# Reshaping a nanobody against MelA

The target is the VOC domain of protein MelA from Shewanella colwelliana.

Target sequence: GIEFTEFATPDLDFMHKVFIDFGFSKLKKHKQKDIVYYKQNDINFLLNNEKQGFSAQFAKTHGPAISSMGWRVEDANFAFEGAVARGAKPAADEVKDLPYPAIYGIGDSLIYFIDTFGDDNNIYTSDFEA

Starting nanobody, numbered sequentially rather than by an antibody scheme: QLQLVESGGGLVQPGGSLRLSCEASGFTVSYYEMGWYRQAPGKQRELVAYIKFGGRLEYADSVKGRFTISRDNAKNTVYLQMNSLRPEDTAIYYCAKRVGKRPGEPLFYWGKGTPVTVSS

Computed backbone of the complex, before any changes:
């Protein structure tokens, strides 16, 4: 299933208001990147406001848009290597704003493979802070 | 075909420094997790330093502040700078590439190793 959807935006305040109006709660901020975590029930949104790098360039090209998705997998290394073996294009560490294995998806967006999810051991407890 | 070639090991006095190199071929180091492990005689192979996805660095407690892992993507090479060397750092040092061939079980491609001896 989908673990998160990441939005890149040139206008943080506008997207924040949209998320709040749709019933999302702002919960956490990433420890190292300008990325904010929002949640509604089991739906996780990330709002990326980095000024340089992949997400910034994606927002500049497309306006506010889905720049990546996190896919739930049993083992991220296995899923990543399997995808690359089947012809997917890997994303280098220097491109990615998040520290997970990723491939390029539709429209040159990123698909991250996430194998840590659930209540006690998930990326929001490890990589984000209140 | 994947290949990892370590170099830079040798004999050094306590307090000295060495820089190990691991040149990779057959894959791009920036796409994968890479690390340095070591094995002393009669002991199990242990983690020394590791580059996780996203470039996050991890070190064994015994080497923090003395060793630095890095990589040069243009040379497709991973380095281990070892400073303030101690006799207990004596081991064969192995470069490792993480392999995702089985769910839930970490597997590695290993280099041949480069011996490091720290002795008066």

Every structure and binding outcome here is computed, not measured.

## The CDR loops and the N77–E81 helix

The nanobody carrying F53L is predicted to bind on par with its parent, the starting design. In CDR2, F53 rests against the target's N77, Y100 and P101. Leucine keeps Y100 and P101 but trades N77 for P99, which suggests that a nonaromatic hydrophobe can also cover this loop. The parent, always the best design so far, stays unchanged.

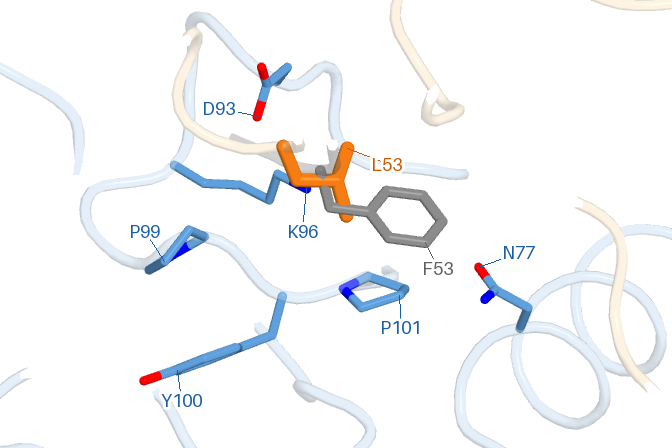
F53L, with the old side chain in gray, the new one in orange, and target residues including N77, P99, Y100 and P101 in blue. Only one of the repeated predictions is pictured each time, with dashes for its possible hydrogen bonds; some don't hold up in repeat predictions, and the text doesn't count them.

V99L makes a worse predicted binder. This CDR3 valine only grazes the target's E81, and the mutant has no reliably modelled pose, so contacts cannot explain the drop.

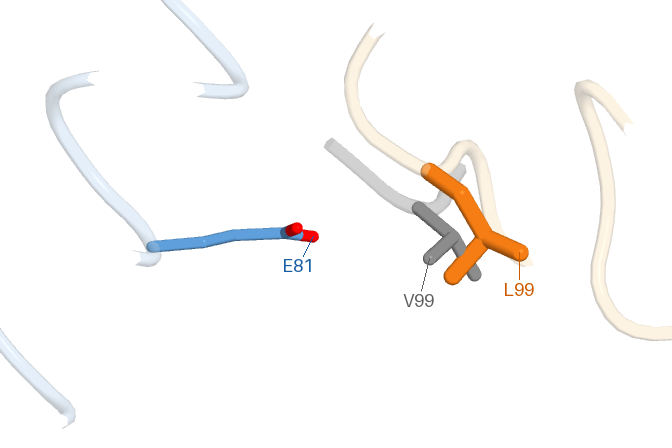
V99L beside the target's E81.

Y32K, in CDR1, is expected to yield a much looser binder. The tyrosine lies against the target's F80 and E81, while the lysine mutant cannot be placed with confidence. A positive charge might seem a good match for E81, but the ring's broad contact with the helix probably matters more.

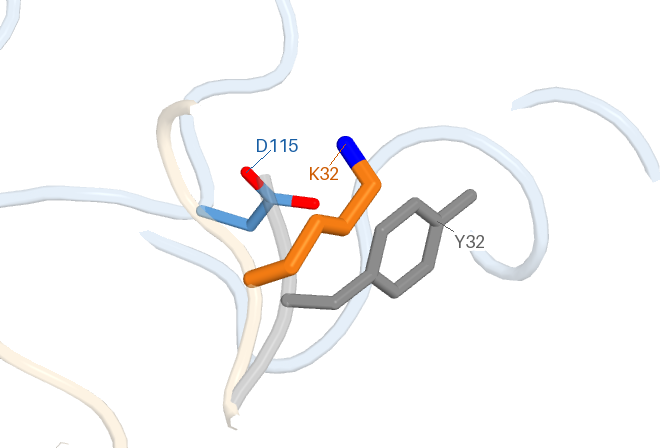
Y32K and the target's D115, with the parent overlaid on the mutant's pose.

After E33Y, also in CDR1, modelled binding moves sharply downward. The glutamate makes only glancing contact with the target's N77. A bulky ring may not fit here, though the mutant's pose is too uncertain to tell.

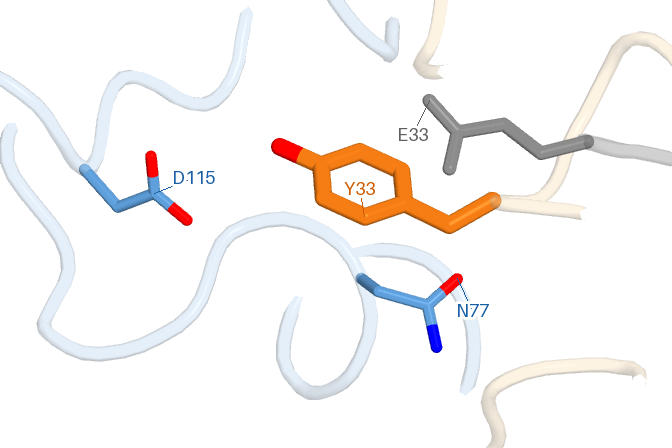
E33Y with the target's N77 and D115.

As a result of F53Y, predicted affinity increases. Tyrosine keeps the phenylalanine's contacts with the target's N77, Y100 and P101, reaches P99, and forms a hydrogen bond to N77. The likely advantage is a hydroxyl that pairs with the asparagine's amide while the ring still covers the proline-rich loop. This mutant becomes the parent.

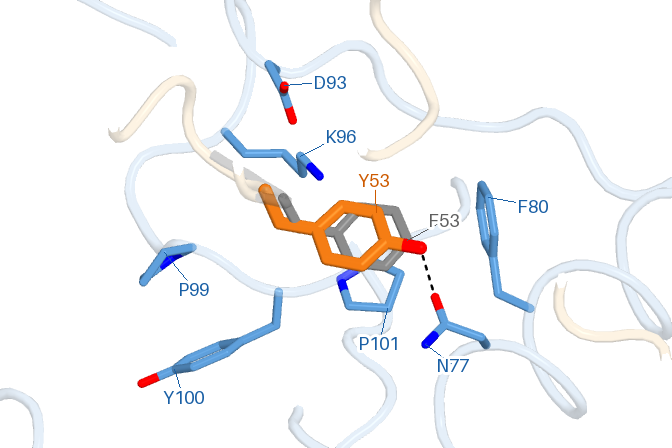
F53Y among target residues including N77, P99, Y100 and P101.

Tried on this new parent, V99L underperforms it in the prediction. Leucine brushes the target's N77 as well as the E81 that valine reaches, but such faint contacts offer no clear reason for the loss.

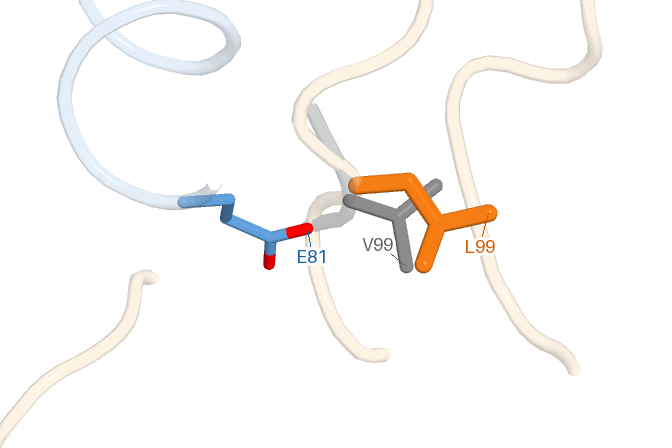
V99L in the Y53 background, beside the target's E81.

## CDR2 and its neighbors around P99 and N77

With G55A, computed association is level with the parent's. Both glycine and alanine merely skim the target's D93. Elsewhere, the binder's R98 gains a salt bridge to D75 while its R71 loses one to E94, shifts that may offset each other. The swap is not kept.

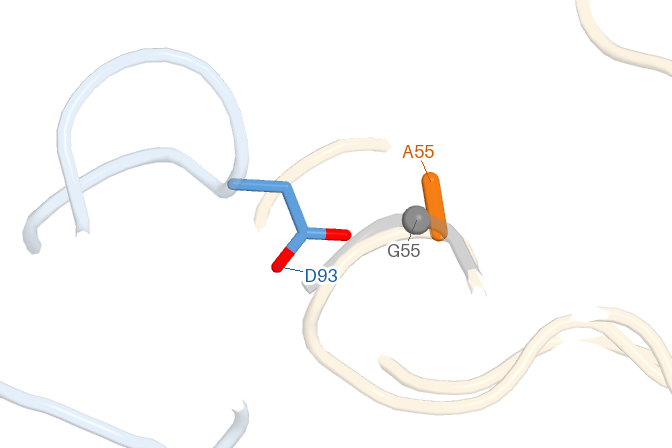
G55A next to the target's D93.

R56F gives a better predicted binder. The CDR2 arginine leans on the target's P99 and forms a salt bridge with D127. Phenylalanine gives up that bridge but settles against the target's H30, Q32, K33, D97, L98 and P99. Filling this patch with a flat, nonpolar ring appears to be worth more than the charge pair, and R56F joins F53Y in the parent.

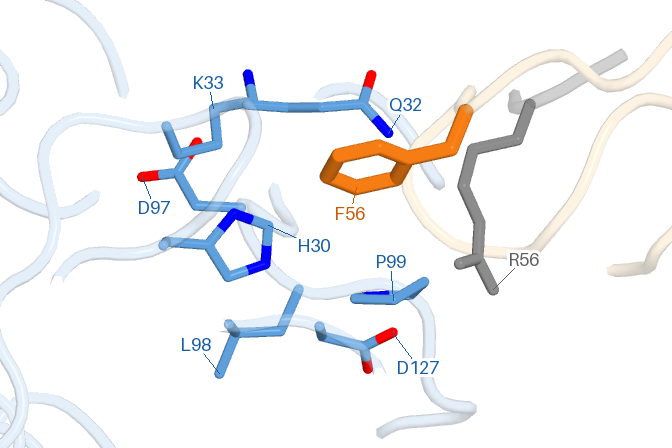
R56F with the target's H30, Q32, K33, D97, L98, P99 and D127.

Applied to this parent, Y53W yields a much looser binder in the model. Tryptophan still covers the target's P99, Y100 and P101, but loses both the hydrogen bond and the packing with N77. The binder's R98 also leaves N77, and its G100 loses a backbone hydrogen bond to E81. Since leucine gives up N77 at no apparent cost, the larger ring probably does added harm by unsettling its neighbors.

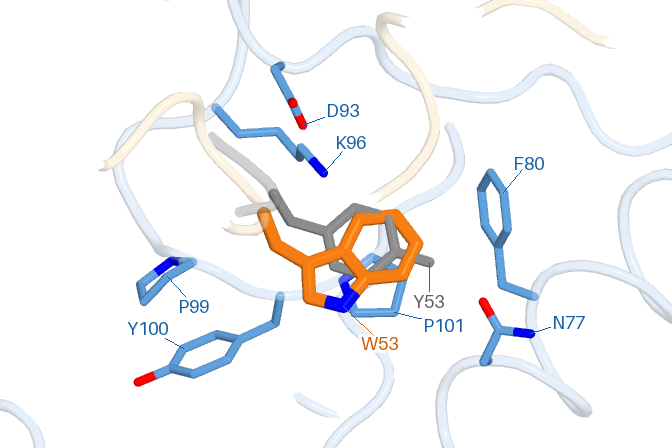
Y53W among target residues including N77, P99, Y100 and P101.

R98Y, in CDR3, falls short of the parent in predicted binding. Arginine presses against the target's N77, which tyrosine hardly reaches. The binder's Y53 also loses its packing there, and the bond from its G100 to E81 disappears. New helix contacts from CDR1 apparently fail to compensate, so a long, flexible side chain may fit better.

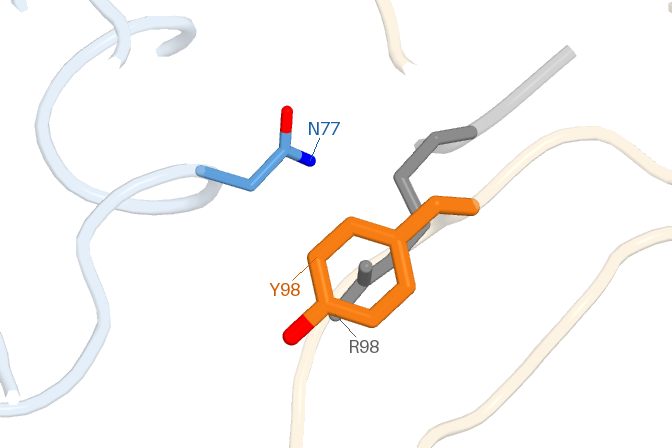
R98Y beside the target's N77.

Computed binding drops steeply after F56M. Methionine retains the target's Q32, K33, L98 and P99 but misses H30 and D97. Being hydrophobic seems insufficient here: a thin, flexible chain covers less of the patch than a rigid ring. F56 stays.

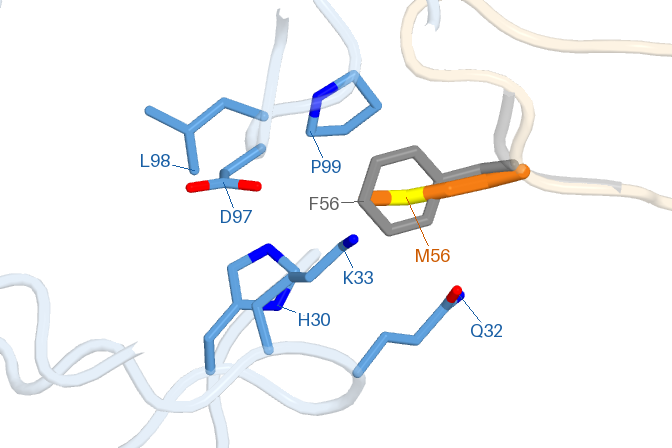
F56M with the target's H30, Q32, K33, D97, L98 and P99.

G55N raises predicted affinity slightly. Glycine grazes the target's D93, and asparagine adds an equally light touch on E94. Over in CDR3, the binder's P103 replaces R102 against the target's F78, and G104 gains a backbone hydrogen bond to D75. The small benefit may therefore be indirect. The swap is carried into the parent.

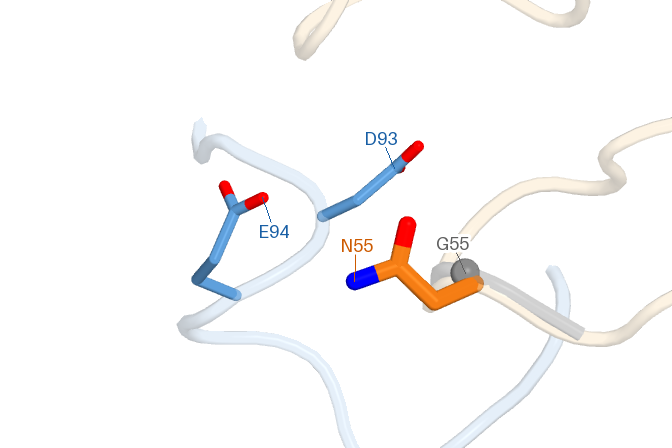
G55N next to the target's D93 and E94.

## CDR3 and CDR1 along the helices

On the parent that now includes N55, V99L is predicted to match it. Leucine again brushes the target's N77 and E81, where valine reaches only E81, and nearby CDR3 residues trade contacts around D75 and F78. Its cost seems to depend on the background, but it brings no gain and is left out.

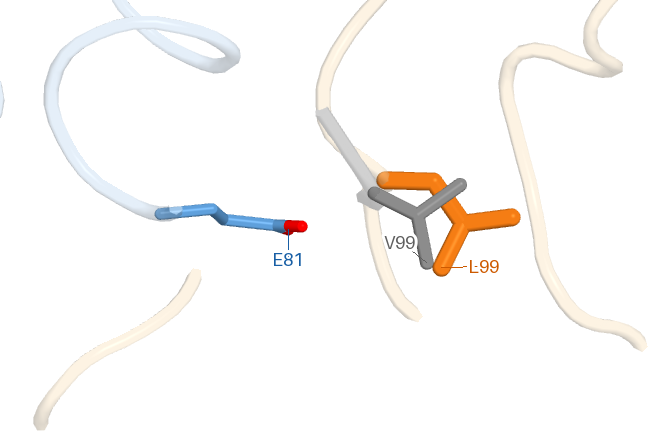
V99L in the Y53, N55 and F56 background, beside the target's E81.

For the binder carrying S30H, modelled association is about equal to the parent's. This CDR1 position keeps its backbone-to-backbone hydrogen bond with the target's D93, while histidine adds packing on A92 and a hydrogen bond to E94. The extra contacts bring no evident benefit, perhaps because the backbone does the main work. Serine stays.

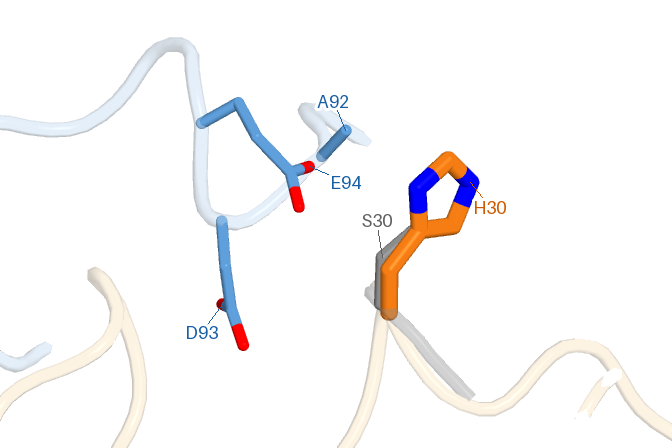
S30H with the target's A92, D93 and E94.

G100Y makes a far worse predicted binder. The CDR3 glycine hydrogen bonds through its backbone to the target's E81, whereas the mutant finds no dependable pose. Having no side chain plausibly lets the loop bend and approach the helix in a way that tyrosine cannot.

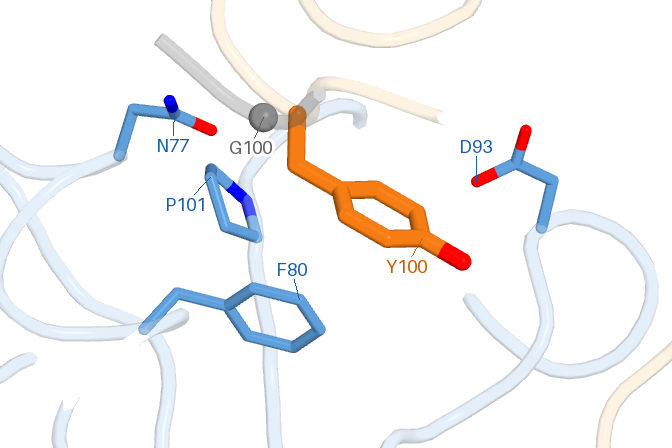
G100Y and the target's N77, F80, D93 and P101, with the parent overlaid on the mutant's pose.

P103R is expected to yield a much weaker binder. Proline sits against the target's D75 and F78, but arginine holds no lasting contact with the target, despite a charge that could complement D75. Contacts in CDR1 and CDR2 shift too, hinting at a disturbance beyond this loop.

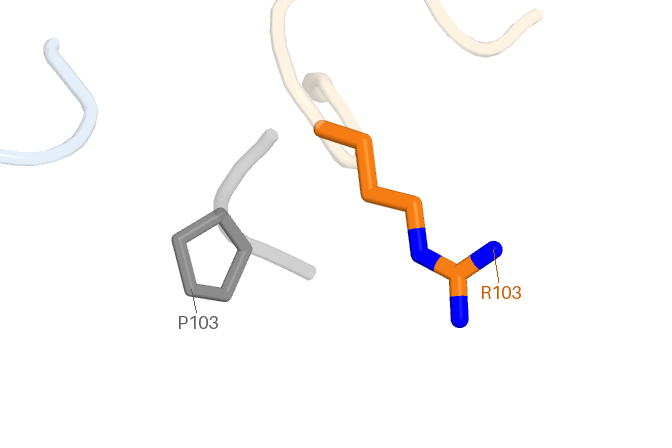
P103R, with the parent overlaid on the mutant's pose.

With P103G, modelled binding also moves far downward. Glycine lets go of the target's D75 and F78, and the binder's Y53 and R98 lose their packing on N77. That both a large and a tiny replacement do badly suggests a need for proline's compact ring, its stiff backbone, or both.

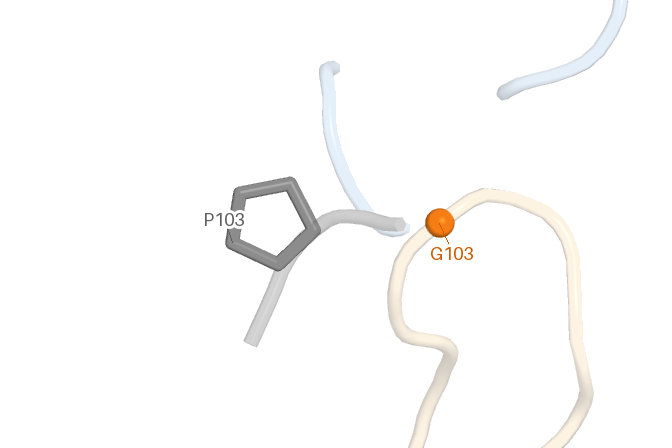
P103G, with the parent overlaid on the mutant's pose.

As a result of R102H, predicted affinity decreases. Arginine and histidine both make only marginal contact with the target's D75 and F78, so the contacts leave this result unexplained. The parent keeps R102.

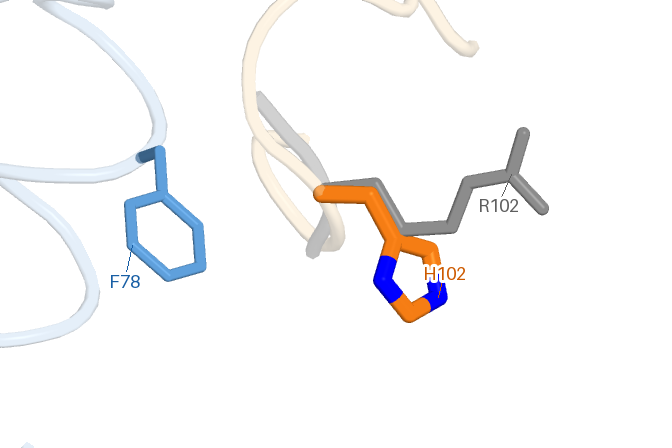
R102H beside the target's F78.

## The whole interface

The best design carries F53Y, G55N and R56F, all in CDR2. It is predicted to bind far better than the starting nanobody, and its interface is modelled with confidence.

Final sequence: QLQLVESGGGLVQPGGSLRLSCEASGFTVSYYEMGWYRQAPGKQRELVAYIKYGNFLEYADSVKGRFTISRDNAKNTVYLQMNSLRPEDTAIYYCAKRVGKRPGEPLFYWGKGTPVTVSS

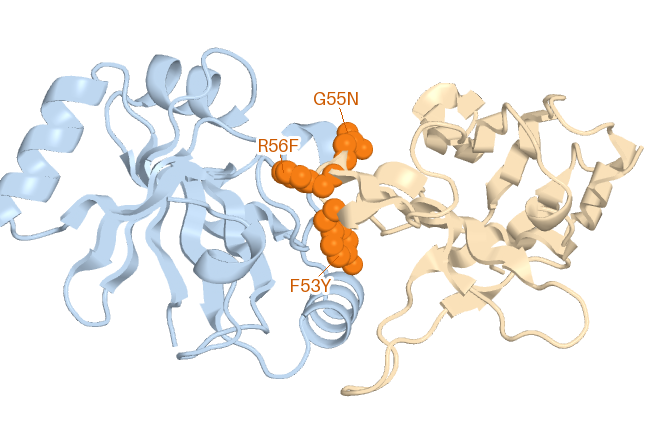
The final complex, with the target in pale blue, the binder in pale orange, and the side chains changed by F53Y, G55N and R56F as orange spheres.

The predictions favor well-fitted aromatic rings in CDR2. Position 53 does best as tyrosine, which covers the target's P99–P101 loop and hydrogen bonds to N77. Position 56 does best as phenylalanine, spanning the patch between the target's H30 and P99. Asparagine at 55 adds a little.

Around them, the favored design keeps its CDR1 tyrosines, Y31 on the target's P90–A92 and Y32 on F80 and E81. The target's acidic residues are met by the binder's R71 and N73 at D93 and E94, and by K97 at E81, although these residues and Y31 are never varied. Backbone hydrogen bonds from binder positions 30, 54, 100 and 104 also engage acidic residues. In CDR3, the predictions prefer arginine at 98, glycine at 100 and proline at 103.

They argue most strongly against tryptophan at 53, methionine at 56, lysine at 32, tyrosine at 33 or 100, and arginine or glycine at 103. Tyrosine at 98 and histidine at 102 are also disfavored, and leucine at 99 is neutral at best.